Researcher: The target is a 4Fe-4S ferredoxin-type domain protein from the TACK group of archaea, and the binder is an 81-residue minibinder.

Target: MGYKIHFFKELCDGCKVCERVCSTAHNSLVPKIKIVGELENFEAMVCVQCEKRSCVKVCDHGAIFIDEYSGSPIISQNLCTSCMKCVLACESSGLHFDSFKREIVVCDTCSQSFLCVLLCPNGALSKVILSKPTAATKSF

Starting binder: SKQEMIREMRELLRELRENIRLMKVVLRRARRLLAAYRQQGIEDEESHILREFHKLVIRNRREFRELYRETKRELREVLRQ

Where is the site?

Modeller: It spans the target's helical residues V17 to A25 and L115 to L119, nearby loop residues including N27, S28, L29 and F100, and R102 on a strand. Two binder helices lie against it. All structures and effects on binding here are computed, not measured.

Researcher: Each round mutates the baseline, the best binder so far. What does I49R, in helix 2, do to the strength of the complex?

Modeller: It is predicted to weaken it. Isoleucine rests against the target's S113 and L115, while arginine only grazes S113, and helix 1 loses contacts with target L29 and R102. A long, charged side chain probably suits this partly nonpolar spot poorly.

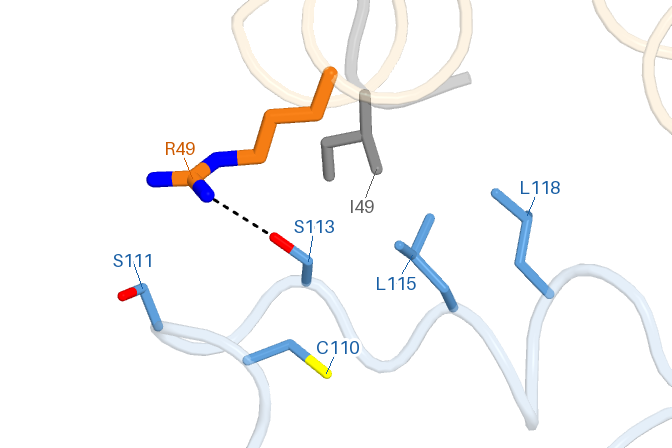
I49R near target S113 and L115, with the old side chain gray, the new one orange and target residues blue. Dashes in these pictures mark polar contacts in a single prediction; some don't hold up in repeat predictions, and the text doesn't count them.

Researcher: True or false: the L22I variant binds less tightly than the baseline.

Modeller: False; predicted binding is roughly equal. This helix 1 residue keeps touching target R20 and adds K16 and V17, but contacts with target F100 and R102 slip, perhaps cancelling the gain.

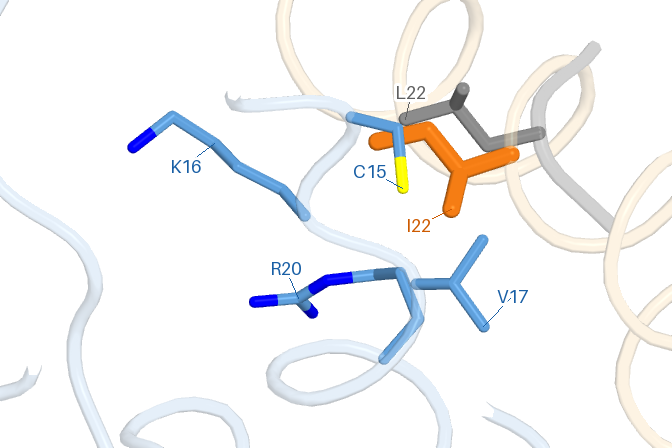
L22I near target K16, V17 and R20, with the old binder overlaid on the new pose.

Researcher: Claim: a variant with Y37L, I49L and F64Y binds about as well as the baseline. True or false?

Modeller: True, as modelled. Position 37 loses a marginal touch on target L118, and L49 meets the same residues as isoleucine. Y64 still touches target L29 and hydrogen-bonds to the S28 backbone, but leaves N27. The separate effects are unknown.

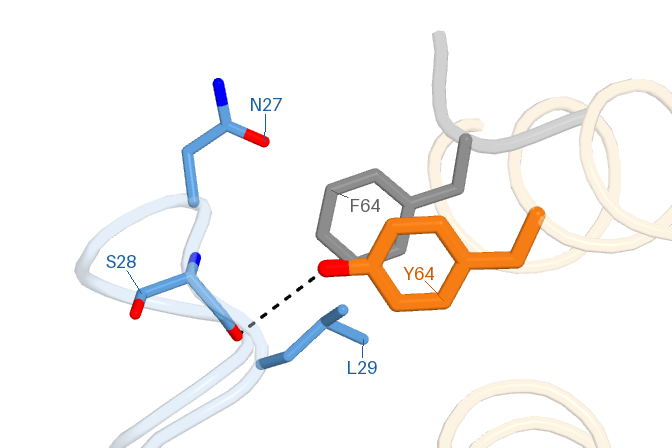
F64Y beside target N27, S28 and L29.

Researcher: Does the binder bind better with L50N?

Modeller: No, the prediction is far worse, with no reliable placement of the binder. L50, in helix 2, nestles against target L118 and L119. Those leucines offer no side-chain hydrogen bonds, so burying an amide there is probably costly.

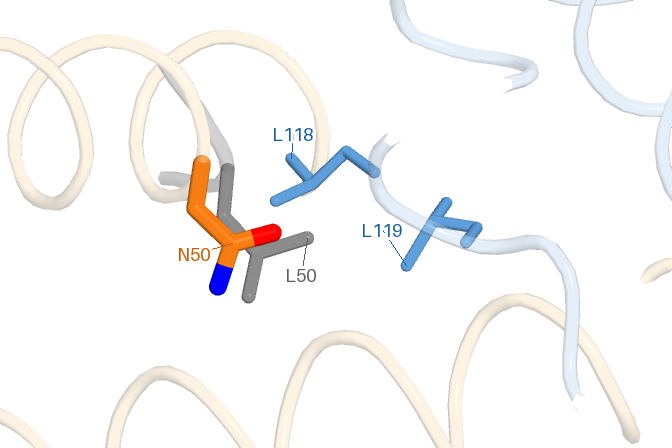
L50N beside target L118 and L119.

Researcher: Does V26L weaken or strengthen the association?

Modeller: Neither, in the prediction. Both side chains reach from helix 1 to target R20 and V21, so the extra carbon apparently fits without adding much.

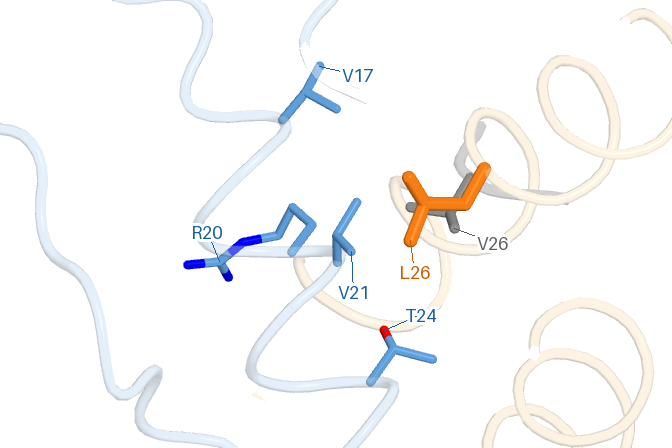
V26L near target R20 and V21.

Researcher: Does N60F strengthen the binder's hold?

Modeller: No, computed binding gets much weaker, and the docking becomes uncertain. N60, in helix 2, hydrogen-bonds to the target's T24 backbone and touches N27. A phenyl ring cannot make that bond and may crowd this polar spot.

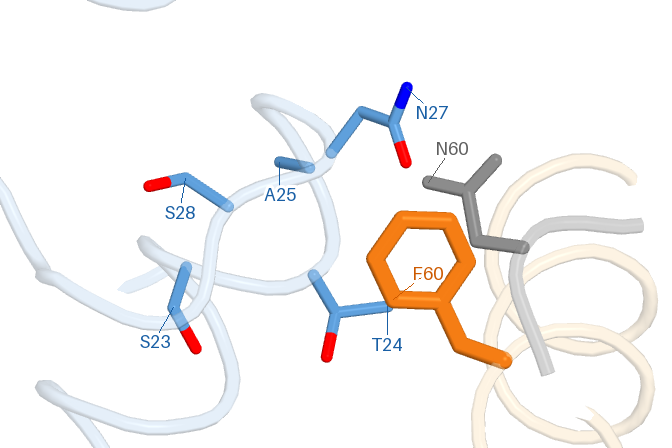
N60F near target T24 and N27.

Researcher: What does E11T do to the complex?

Modeller: Nothing notable is predicted. Either residue leans from helix 1 onto target F100, suggesting that this contact doesn't need the charge.

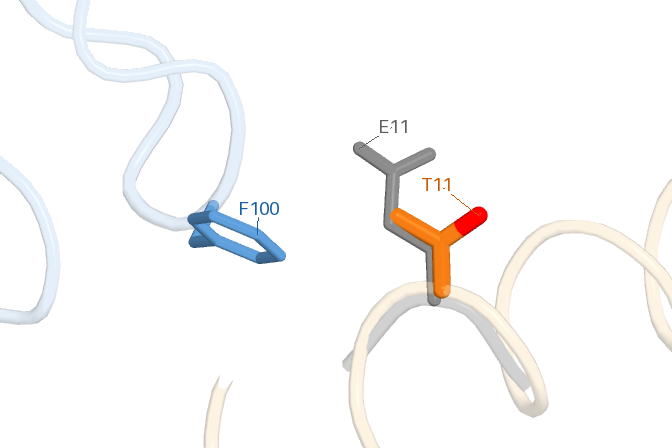
E11T beside target F100.

Researcher: True or false: the L56H variant binds less tightly than the baseline.

Modeller: False; it is predicted to bind more tightly and becomes the baseline. Leucine touches only target A25. Histidine keeps that contact, lies against T24, and hydrogen-bonds to the T24 backbone and N27. Binder N60 moves its hydrogen bond from T24 to N27, and binder R29 gains one to the C120 backbone. A ring that can both donate and accept hydrogen bonds seems well matched to this helix end.

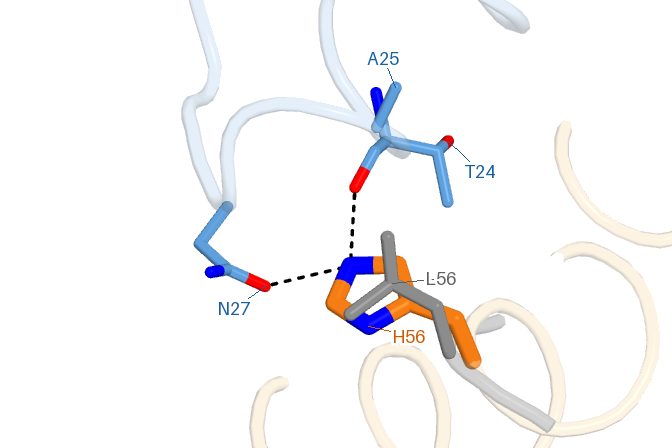
L56H beside target T24, A25 and N27.

Researcher: Claim: the E8F variant and the baseline bind about equally. True or false?

Modeller: True, by the prediction. Helix 1 trades a salt bridge with target R102 for an aromatic contact with F100, apparently an even exchange.

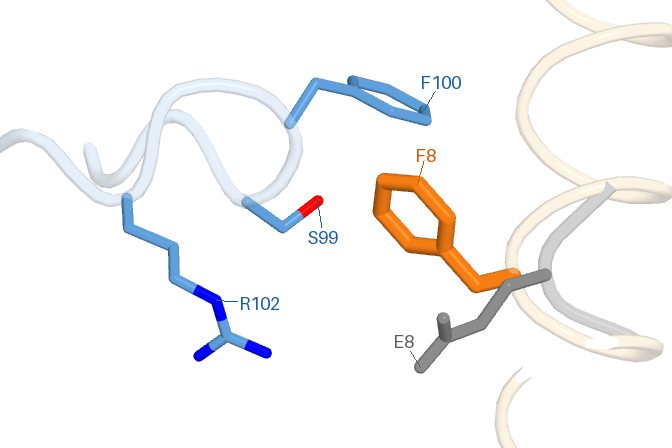
E8F near target F100 and R102.

Researcher: Does the binder bind better with E15A?

Modeller: Yes, it is predicted to, and A15 is carried forward. Alanine touches target F100 as glutamate does, while binder E11 loses that contact, so the contacts don't explain the gain. Removing a charge beside the ring may help, as may alanine's preference for helices.

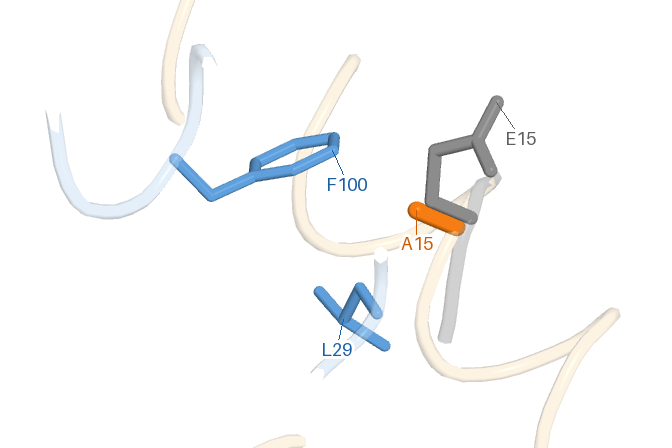
E15A near target L29 and F100.

Researcher: Does L12M weaken or strengthen the association?

Modeller: Neither, as computed. Methionine is also nonpolar and takes over leucine's contact with target F100.

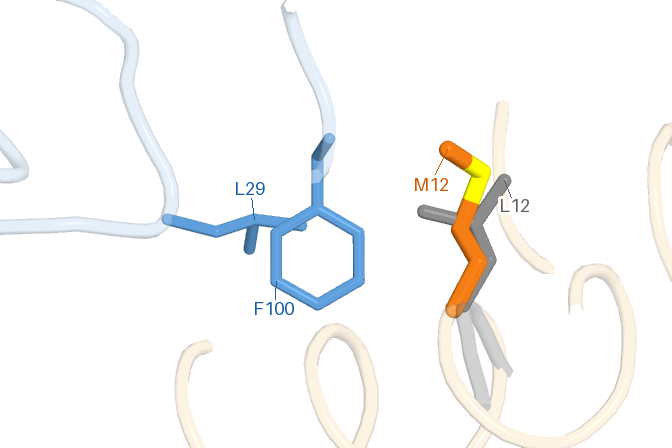
L12M near target L29 and F100.

Researcher: Does M23K strengthen the binder's hold?

Modeller: Yes, predicted binding strengthens, and K23 joins the baseline. Methionine simply rests on target T24. Lysine's carbon chain does likewise while its amino group adds a hydrogen bond, a plausible source of the gain. Binder A15 also reaches target L29, though binder N19 loses its hydrogen bond to R20.

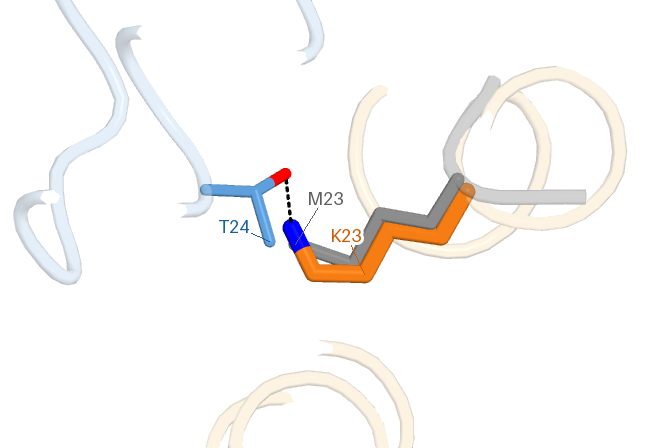
M23K beside target T24.

Researcher: What do L12Y, H56L and R65K together do to the complex?

Modeller: They are predicted to weaken it. Y12 adds target L29 to its F100 contact, and position 65 has no lasting target contact either way. L56 keeps only A25, losing the hydrogen bonds to T24 and N27. That reversal is the likeliest cause, given the earlier gain from L56H alone.

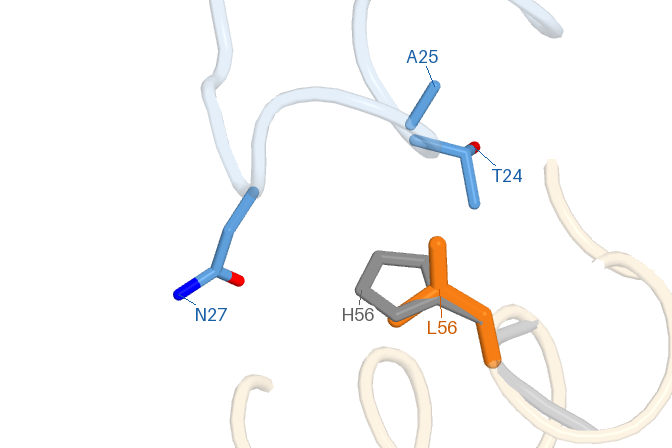
H56L beside target T24, A25 and N27.

Researcher: True or false: a variant with N19S, L22G and E46N binds less tightly than the baseline.

Modeller: False; it is modelled as tighter, and all three are kept. The smaller S19 and G22 now only brush target L29 and R20, respectively, while N46 touches L118 as glutamate does. Binder K23 rests less on T24 but keeps its hydrogen bond. These contacts don't account for the improvement, and no single mutation can be credited.

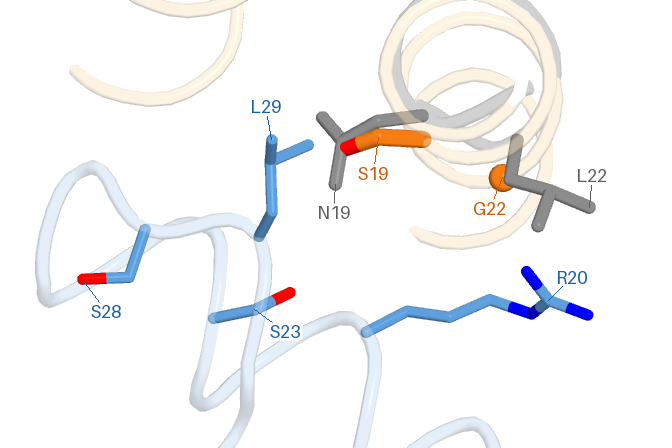
N19S and L22G near target R20 and L29.

Researcher: Claim: the V57H variant and the baseline bind about equally. True or false?

Modeller: False; predicted binding is far worse, without a trustworthy arrangement of the complex. V57, in helix 2, sits against target T24, where a larger, polar ring probably doesn't fit.

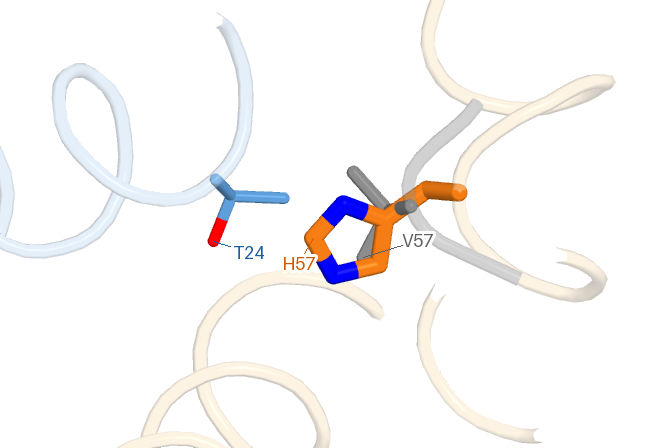
V57H beside target T24, with the variant overlaid on the earlier design's pose.

Researcher: Does the binder bind better with L12Y alone?

Modeller: No, it is expected to bind about the same. Tyrosine again reaches both target L29 and F100, while binder E11 leaves F100. This supports H56L as the cause of the earlier loss.

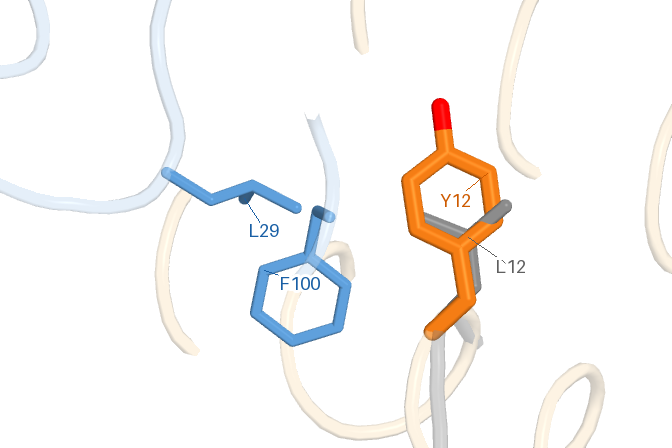
L12Y beside target L29 and F100.

Researcher: Do E11P, L50F and V57T together weaken or strengthen the association?

Modeller: They weaken it greatly in the prediction. P11 hardly reaches target F100, F50 still meets L118 and L119, and T57 still meets T24. Binder I49 loses S113, and binder F64 loses S28. Proline could disrupt helix 1, phenylalanine could be too bulky, or threonine too polar, but the effects can't be separated.

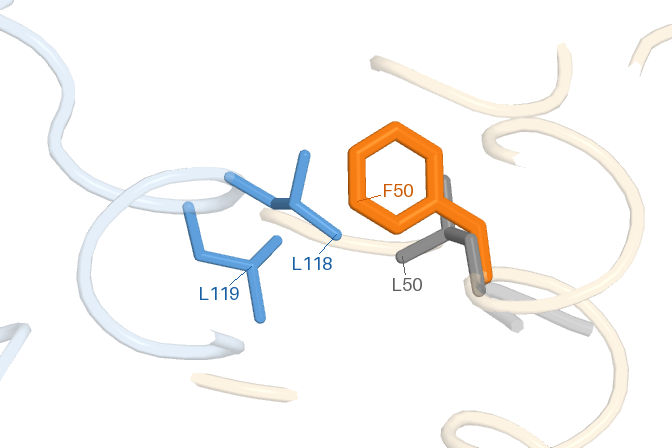
L50F beside target L118 and L119.

Researcher: Which design is best overall?

Modeller: The one carrying E15A, N19S, L22G, M23K, E46N and L56H. It is predicted to bind far better than the start, with a confidently modelled interface.

Final binder: SKQEMIREMRELLRALRESIRGKKVVLRRARRLLAAYRQQGIEDENSHILREFHKHVIRNRREFRELYRETKRELREVLRQ

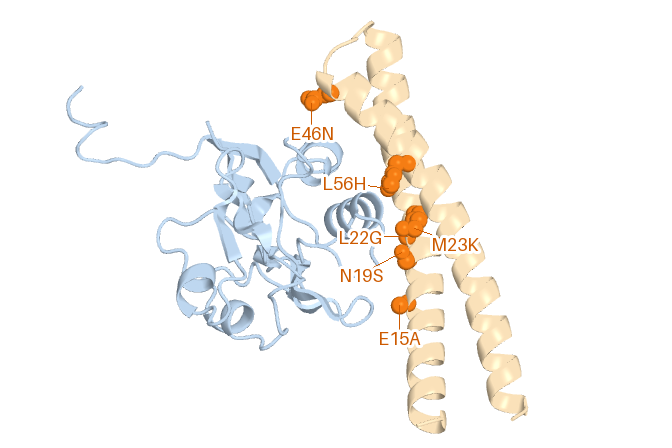
The final complex, with the target pale blue, the binder pale orange and side chains that differ from the start as orange spheres.

Researcher: What does this target want from a binder?

Modeller: The predictions favor a nonpolar core with hydrogen bonds beside it. Binder L50 covers target L118 and L119, compact V57 meets T24, and an aliphatic residue suits position 49. Binder F53 spans target V21, T24, A25, L115 and L119, while binder R29 hydrogen-bonds to the L119 and C120 backbone, though neither is tested by mutation.

Around target T24 and N27, the predictions favor hydrogen-bonding side chains: binder K23, H56 and N60. Near target F100, alanine is preferred to glutamate at binder position 15, while positions 8, 11 and 12 tolerate some variety. Small residues at 19 and 22 and asparagine at 46 are favored only as a set.

The mutations to avoid, on these predictions, are arginine at 49, asparagine at 50, a return to leucine at 56, bulky rings at 57 or 60, and E11P, L50F and V57T in combination.